The target is a DUF7683 domain-containing protein, possibly just one domain of it. Its site spans strands and neighbouring loops, mixing hydrophobic side chains, charged groups and exposed backbone.

Target sequence: MKIIRVLEVWEKGMEGGFVGTLPLSNELPLDFLYSLFAAEQDKPDPEMKLSYLLDEARLEALQPFVEQAVDFSQFDYILSAHGVPDYE

Starting minibinder: SNLSRRLLFRLIDEINDFIDYLKDNPEDFDEMMDEVIDFIEFALEKAADIAGLSRNLVEELIDEFKGLDADGVIDGLEGLIDFFREFWREMQ

Here is the predicted structure of the unmutated complex.
Amino acid sequence: MKIIRVLEVWEKGMEGGFVGTLPLSNELPLDFLYSLFAAEQDKPDPEMKLSYLLDEARLEALQPFVEQAVDFSQFDYILSAHGVPDYE
Amino acid sequence: SNLSRRLLFRLIDEINDFIDYLKDNPEDFDEMMDEVIDFIEFALEKAADIAGLSRNLVEELIDEFKGLDADGVIDGLEGLIDFFREFWREMQ
């Protein structure tokens, strides 16, 4: 199994639905990602396997690793890790 | 919370995708067992974070999956999805 990293795109609001995913570049360093969420590591997640709701600053920090445009005013973004089969 | 609801929704979809993968590749199950256990551990770690499952329960569920054949794993994952759907319903 390999882990791929995405931003989940959600409509805002209590009834906001899932819109889709934006792939994050494989060049995103794990230590950079962990440090970006250091305040959320009261229960350590050293491989960043859990999901994290993004604020605007963190979305901006991740923008260099996303090819698509983002719009924090219109959507909520969740950093997520997905386990996919490793066929190799 | 709205975050937990969103995360459970996506976890259920991820497990469903893995079930579809297993159903589409039945002849190589023994060769895929390490992948299957890795996925189950990954999914249950997420579930524990979202739903507050104890570590002991997570470890017991992982151990139960290790003794199963392909049909047993698929049935177990479908049962886990049903559990998460019931739990998601209680988050209203």

All structures and outcomes here come from computation rather than measurement. The 92-residue binder meets the target with its first two helices. Each design modifies the reference, the best design so far, which is initially the starting sequence. Substitutions are always in the binder.

## Design 1

Problem: N2 touches target M14, and Y21 rests against target P85 and Y87. Determine whether N to K at position 2, with Y to M at position 21, retains, exceeds or falls short of the reference's predicted binding.

Solution: It falls far short. No reliable binding pose emerges, so the cause is uncertain, though losing the aromatic ring beside target P85 may contribute.

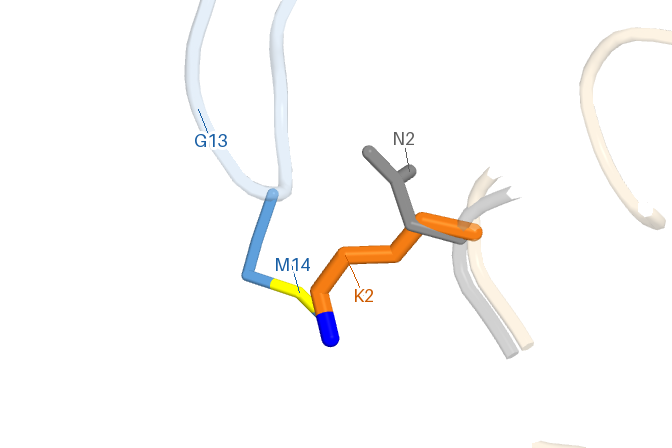
N to K at position 2 near target G13 and M14, with the old side chain gray, the new one orange and target residues blue. Dashes in these pictures mark polar contacts in a single prediction; the description keeps to bonds found in a majority of the models.

## Design 2

Problem: R6 forms a salt bridge with target D76, touches target W10 and I78, and hydrogen-bonds to target E11's backbone. D49 touches target L50. Is R to H at position 6, with D to Q at position 49, a downgrade?

Solution: Yes, a large predicted downgrade, with no dependable pose. Histidine, shorter and mostly neutral, probably cannot replace arginine's interactions, although neither substitution is tested alone.

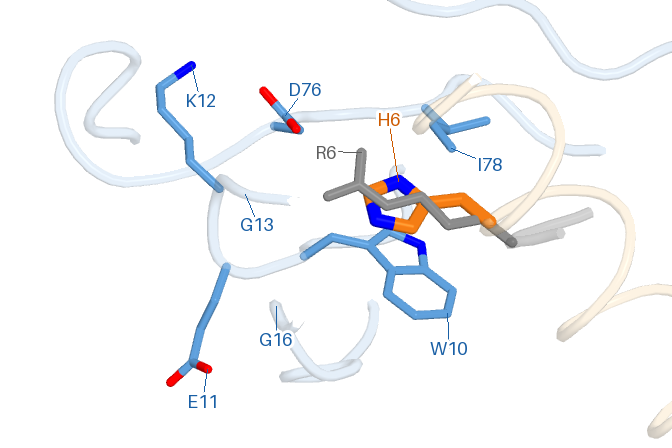
R to H at position 6 near target W10, E11, D76 and I78.

## Design 3

Problem: F39 touches target M1, and E45 pairs with target K49. How does binding shift, if at all, with F to L at position 39 and E to P at position 45?

Solution: Predicted binding shifts sharply downward, and the binder cannot be placed confidently. Proline removes the charge and may distort helix 2, while leucine offers less packing surface.

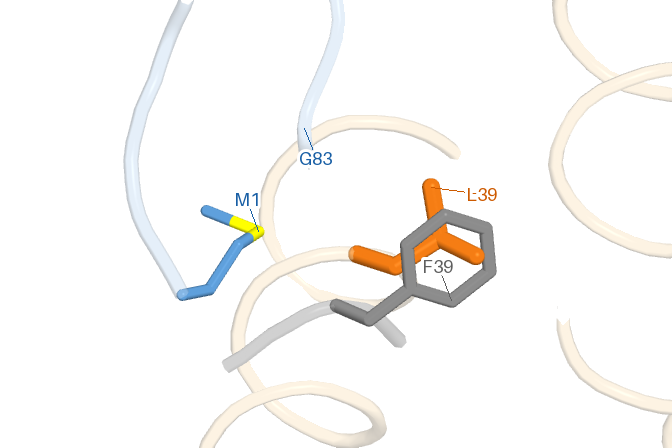
F to L at position 39 near target M1 and G83.

## Design 4

Problem: Neither P26, in a loop, nor A51, in helix 2, steadily touches the target. Is P to R at position 26, with A to P at position 51, worth pursuing?

Solution: No, it is predicted to bind far worse, without a reliable pose. Contacts do not explain this, but the new proline may disrupt helix 2.

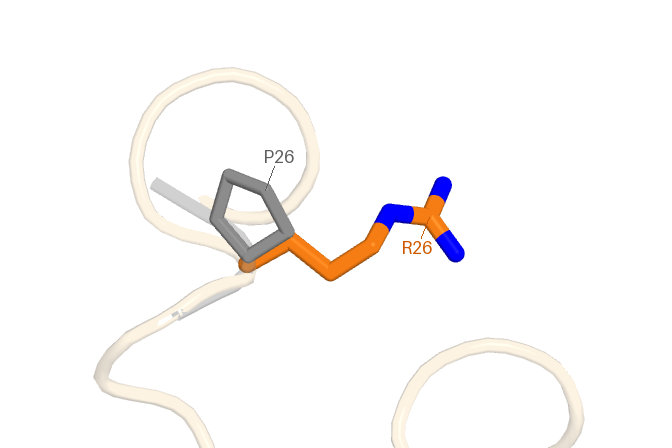
P to R at position 26, with no target residue nearby.

## Design 5

Problem: F42 nestles among target M1, K49, A81, H82 and G83, while D49 touches target L50. Suppose we introduce F to N at position 42 and D to A at position 49. What happens to binding?

Solution: It is expected to weaken greatly, and no convincing complex forms. Small, polar asparagine probably cannot fill the ring's space, though the alanine may also contribute.

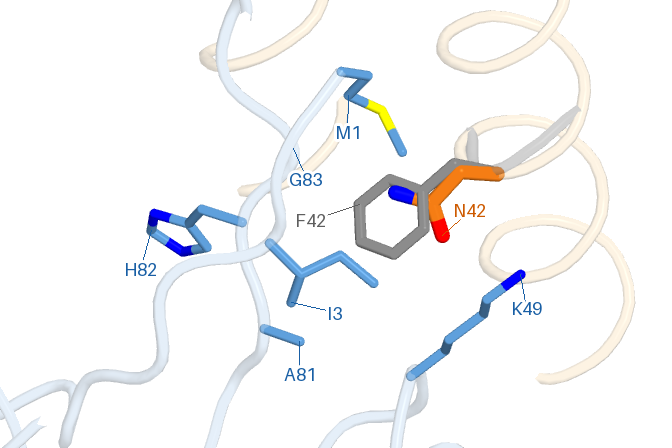
F to N at position 42 near target M1, I3, K49 and H82.

## Design 6

Problem: R10 pairs with target E8 and lies against target W10 and F18. Y21 touches target P85 and Y87. Does R to K at position 10, with Y to K at position 21, retain, exceed or fall short of the reference's binding?

Solution: The prediction falls far short, leaving the pose uncertain. Lysine keeps the charge at position 10, but both positions lose flat groups that probably suit the target's rings.

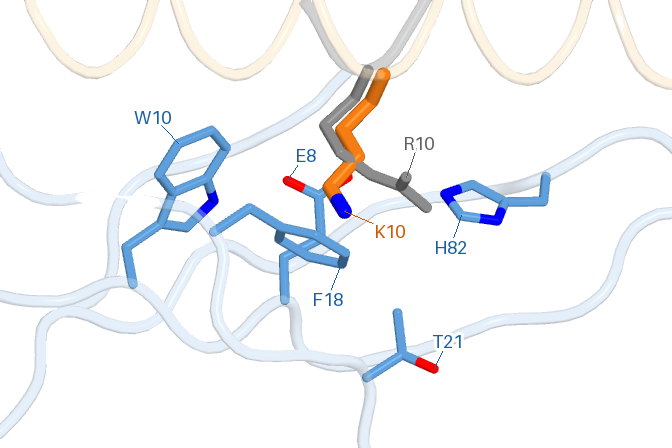
R to K at position 10 near target E8, W10 and F18.

## Design 7

Problem: F9 touches target W10. E35 hydrogen-bonds to the backbone of target M1 and D86, close to D86's negative charge. Should F to K at position 9, with E to R at position 35, be considered a downgrade?

Solution: Yes, a predicted downgrade. K9 only grazes target W10, R35 only grazes target M1, and binder F39 loses its M1 contact. Losing packing and backbone hydrogen bonds apparently outweighs any relief from charge repulsion.

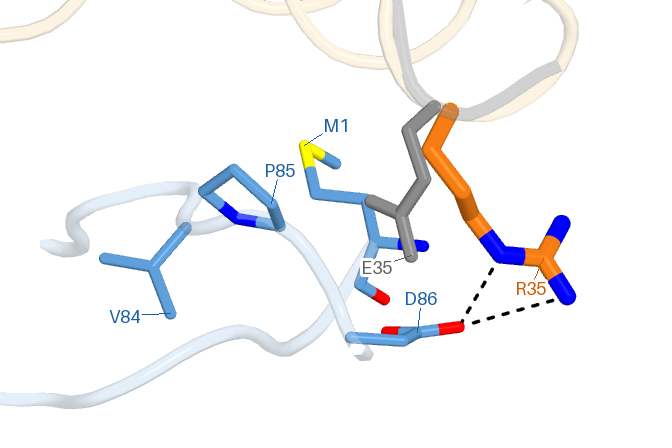
E to R at position 35 near target M1 and D86.

## Design 8

Problem: P26 makes no lasting target contact, while E35 bonds to the backbone of target M1 and D86. How does binding shift, if at all, with P to R at position 26 and E to D at position 35?

Solution: Predicted binding shifts upward, and this design becomes the reference. R26 also makes no lasting contact. The shorter D35 keeps the backbone bonds without crowding target D86's charge, which may explain the gain. Binder D28 and M32 now touch target Y87, while Y21 loses that contact.

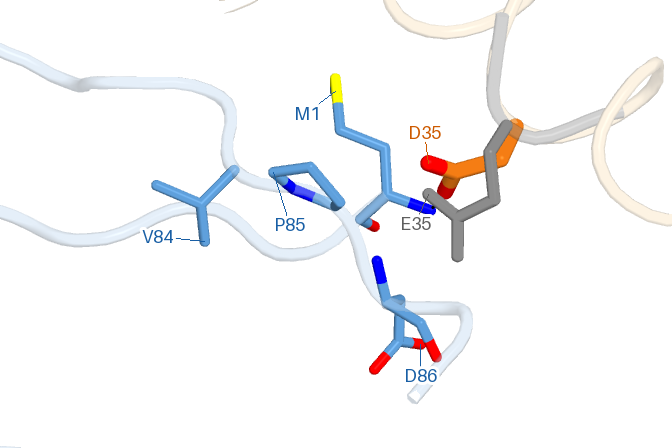
E to D at position 35 near target M1 and D86.

## Design 9

Problem: F9 rests on target W10, and E31 skims target Y87. Is F to L at position 9, with E to D at position 31, worth pursuing?

Solution: Not for predicted binding, which is about unchanged, so the reference stays. L9 scarcely reaches target W10, while D31 settles against target Y87. These changes may offset each other, or both may matter little.

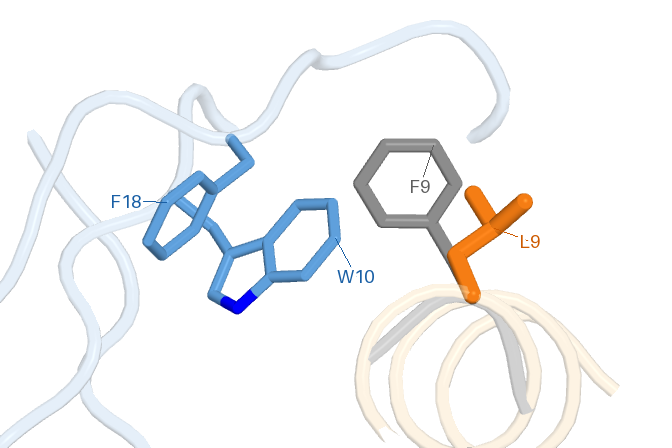
F to L at position 9 near target W10 and F18.

## Design 10

Problem: R10 engages target E8, W10 and F18, while D35 bonds to the backbone of target M1 and D86. Suppose we introduce R to N at position 10 and D to L at position 35. What happens?

Solution: Modelled binding weakens. N10 hydrogen-bonds to target E8 and touches target F18, but loses the salt bridge and the W10 contact. L35 touches target M1 and P85 without hydrogen bonding, and binder R5 loses a bond to target G16's backbone. The new packing probably cannot repay these losses.

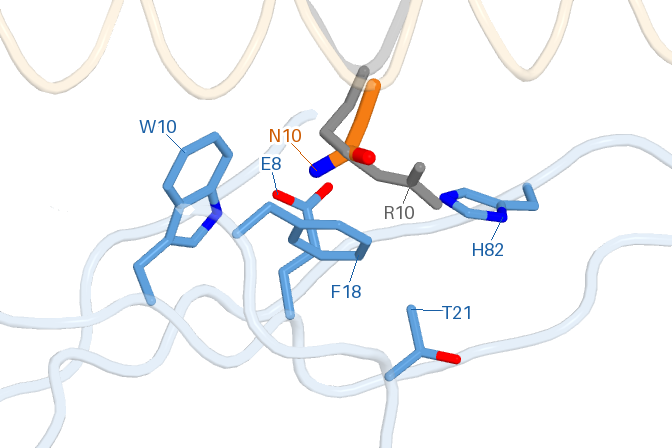
R to N at position 10 near target E8, W10 and F18.

## Design 11

Problem: Binder F18 and Y21, in helix 1, both touch target P85. Determine whether F to Y at position 18, with Y to W at position 21, retains, exceeds or falls short of the reference's predicted binding.

Solution: It exceeds it, and both substitutions enter the reference. Both rings touch target P85, W21 also reaches target Y87, and binder F39 gains contact with target G83. Tryptophan's broader ring plausibly covers this loop better, though the tyrosine may share the credit.

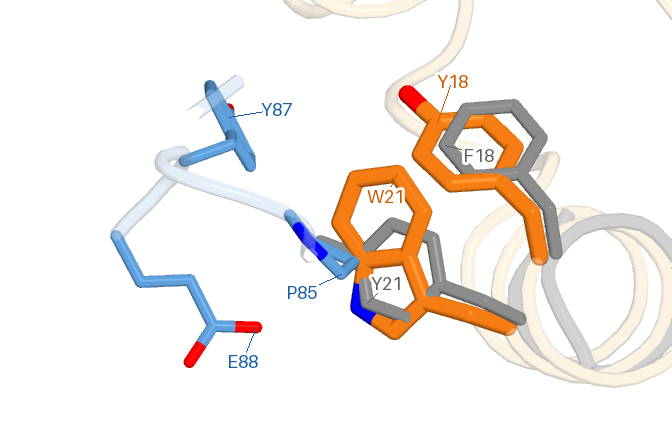
Y to W at position 21 and F to Y at position 18 near target P85 and Y87.

## Design 12

Problem: R6 engages target W10, E11, D76 and I78, while M32 touches target Y87. Is R to Y at position 6, with M to I at position 32, a downgrade?

Solution: Yes, a large predicted one. I32 still touches target Y87. Y6 keeps target W10 and bonds to target G16's backbone, but loses arginine's other partners. Binder N2 and R5 also lose contacts at target G13 and M14. A neutral ring apparently cannot sustain arginine's network.

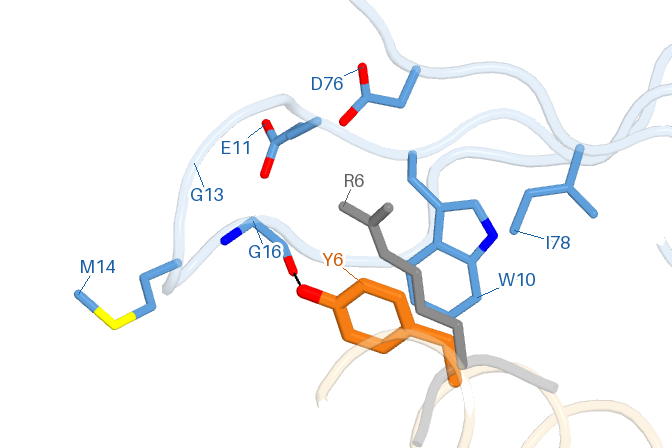
R to Y at position 6 near target W10, G16 and D76.

## Design 13

Problem: E14 touches target H82 and bonds to target G83's backbone, while N25 grazes target E88. How does binding shift, if at all, with E to R at position 14 and N to F at position 25?

Solution: Computed binding drops steeply, with no trustworthy pose. Arginine cannot accept hydrogen bonds as glutamate does, a possible cause, although the phenylalanine's effect cannot be separated.

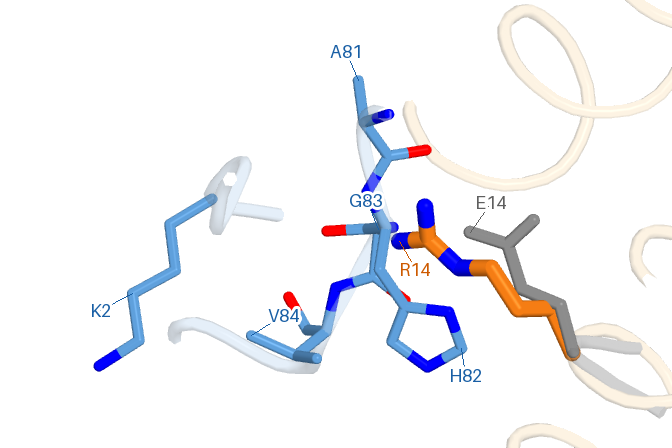
E to R at position 14 near target H82 and G83.

## Design 14

Problem: F39 and F42 both touch target M1 and G83, and F42 also meets target I3, K49, A81 and H82. Is F to Y at position 39, with F to Q at position 42, worth pursuing?

Solution: No, predicted binding is far worse, and the pose is unresolved. Both substitutions add polar groups where close hydrophobic packing is probably needed.

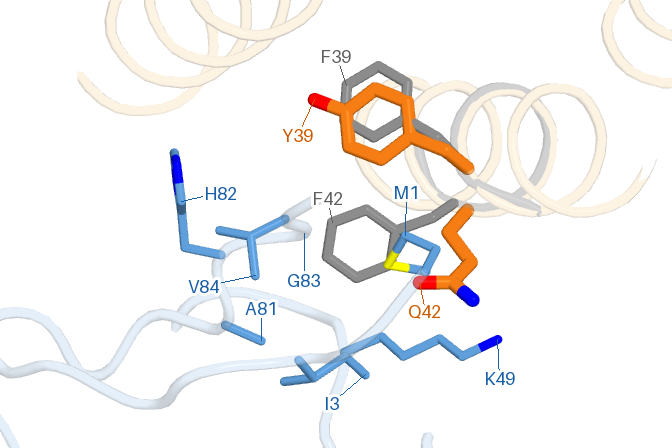
F to Q at position 42 and F to Y at position 39 near target M1, I3 and G83.

## Design 15

Problem: R10 contacts target E8, W10 and F18, while E45 pairs with target K49. Suppose we introduce R to P at position 10 and E to D at position 45. What happens?

Solution: Binding is expected to weaken greatly. D45 keeps its salt bridge. P10 touches target E8 and W10 but loses the charge pairing and target F18, and binder L7 loses target I78. Proline may also bend helix 1.

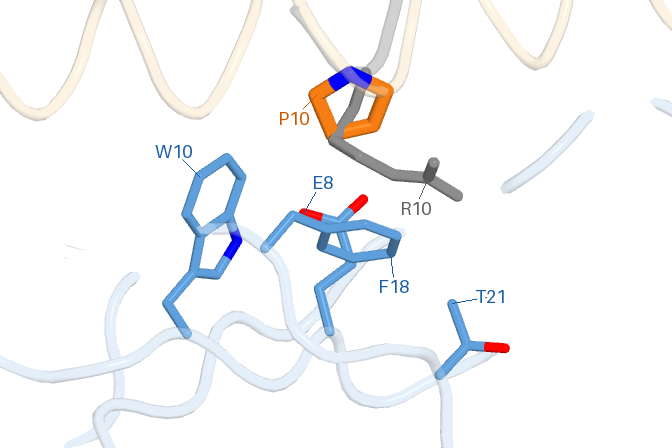
R to P at position 10 near target E8, W10 and F18.

## Design 16

Problem: L3 only brushes target L53 and I78, while F87, in helix 4, has no consistent target contact. Does L to F at position 3, with F to Q at position 87, retain, exceed or fall short of the reference's predicted binding?

Solution: It exceeds it and becomes the reference. F3 lies against target Y52, L53 and I78, while Q87 stays out of the interface. Binder N2 and R5 lose hydrogen bonds to the target backbone. Fuller hydrophobic packing probably compensates, though an indirect effect of Q87 remains possible.

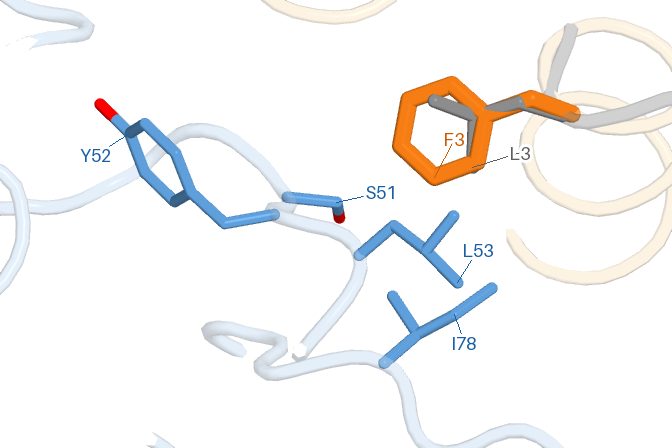
L to F at position 3 near target Y52, L53 and I78.

## Design 17

Problem: R10 pairs with target E8 and touches target W10 and F18. D35 bonds to the backbone of target M1 and D86. Should R to E at position 10, with D to E at position 35, be considered a downgrade?

Solution: Yes, a large predicted downgrade. E35 keeps the backbone bonds, but E10 loses both aromatic contacts and sits beside the like charge of target E8. Repulsion probably replaces attraction there.

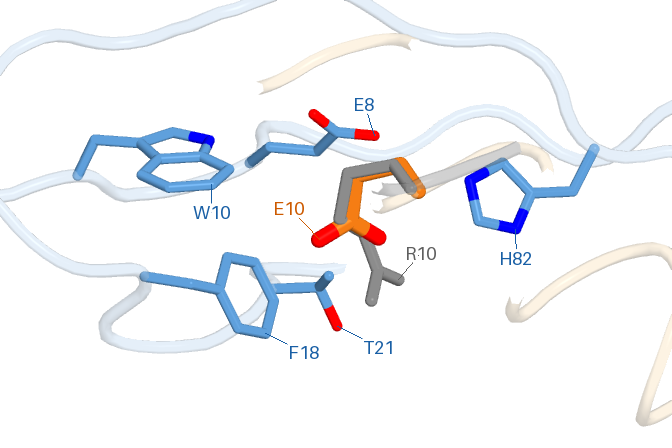
R to E at position 10 near target E8, W10 and F18.

## What the target wants

Design 16 is the best overall, with a confidently modelled interface and far better predicted binding than the start. It carries the substitutions from designs 8, 11 and 16, giving F3, Y18, W21, R26, D35 and Q87.

Final sequence: SNFSRRLLFRLIDEINDYIDWLKDNREDFDEMMDDVIDFIEFALEKAADIAGLSRNLVEELIDEFKGLDADGVIDGLEGLIDFFREQWREMQ

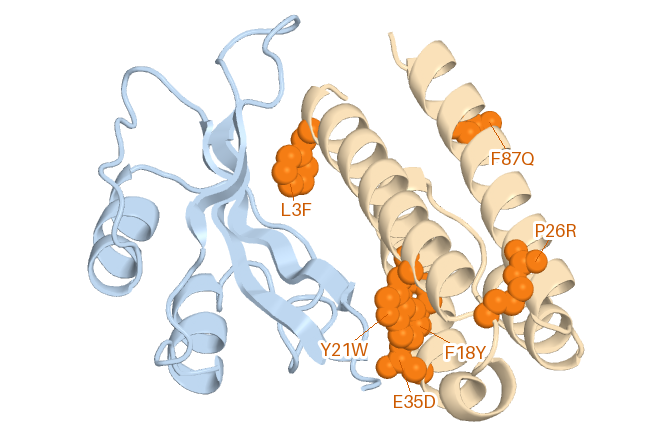
The final complex, with the target pale blue, the binder pale orange and side chains that differ from the start as orange spheres.

Because substitutions come in pairs, individual preferences are inferences. On helix 1, the predictions favor arginines at positions 6 and 10, which pair with target D76 and E8 while lying against target W10. They also favor aromatic rings at position 3, against target Y52, L53 and I78, and at positions 18 and 21, along the target loop carrying P85 and Y87.

On helix 2, they favor phenylalanines at positions 39 and 42, around target M1 and G83. Acids suit positions 14 and 35, where they bond to the target backbone, with aspartate apparently preferable at 35. Another acid at position 45 pairs with target K49.

The predictions argue against replacing either interface arginine, putting polar side chains at position 42, reversing the charge at position 14 or 35, and introducing proline into the binding helices.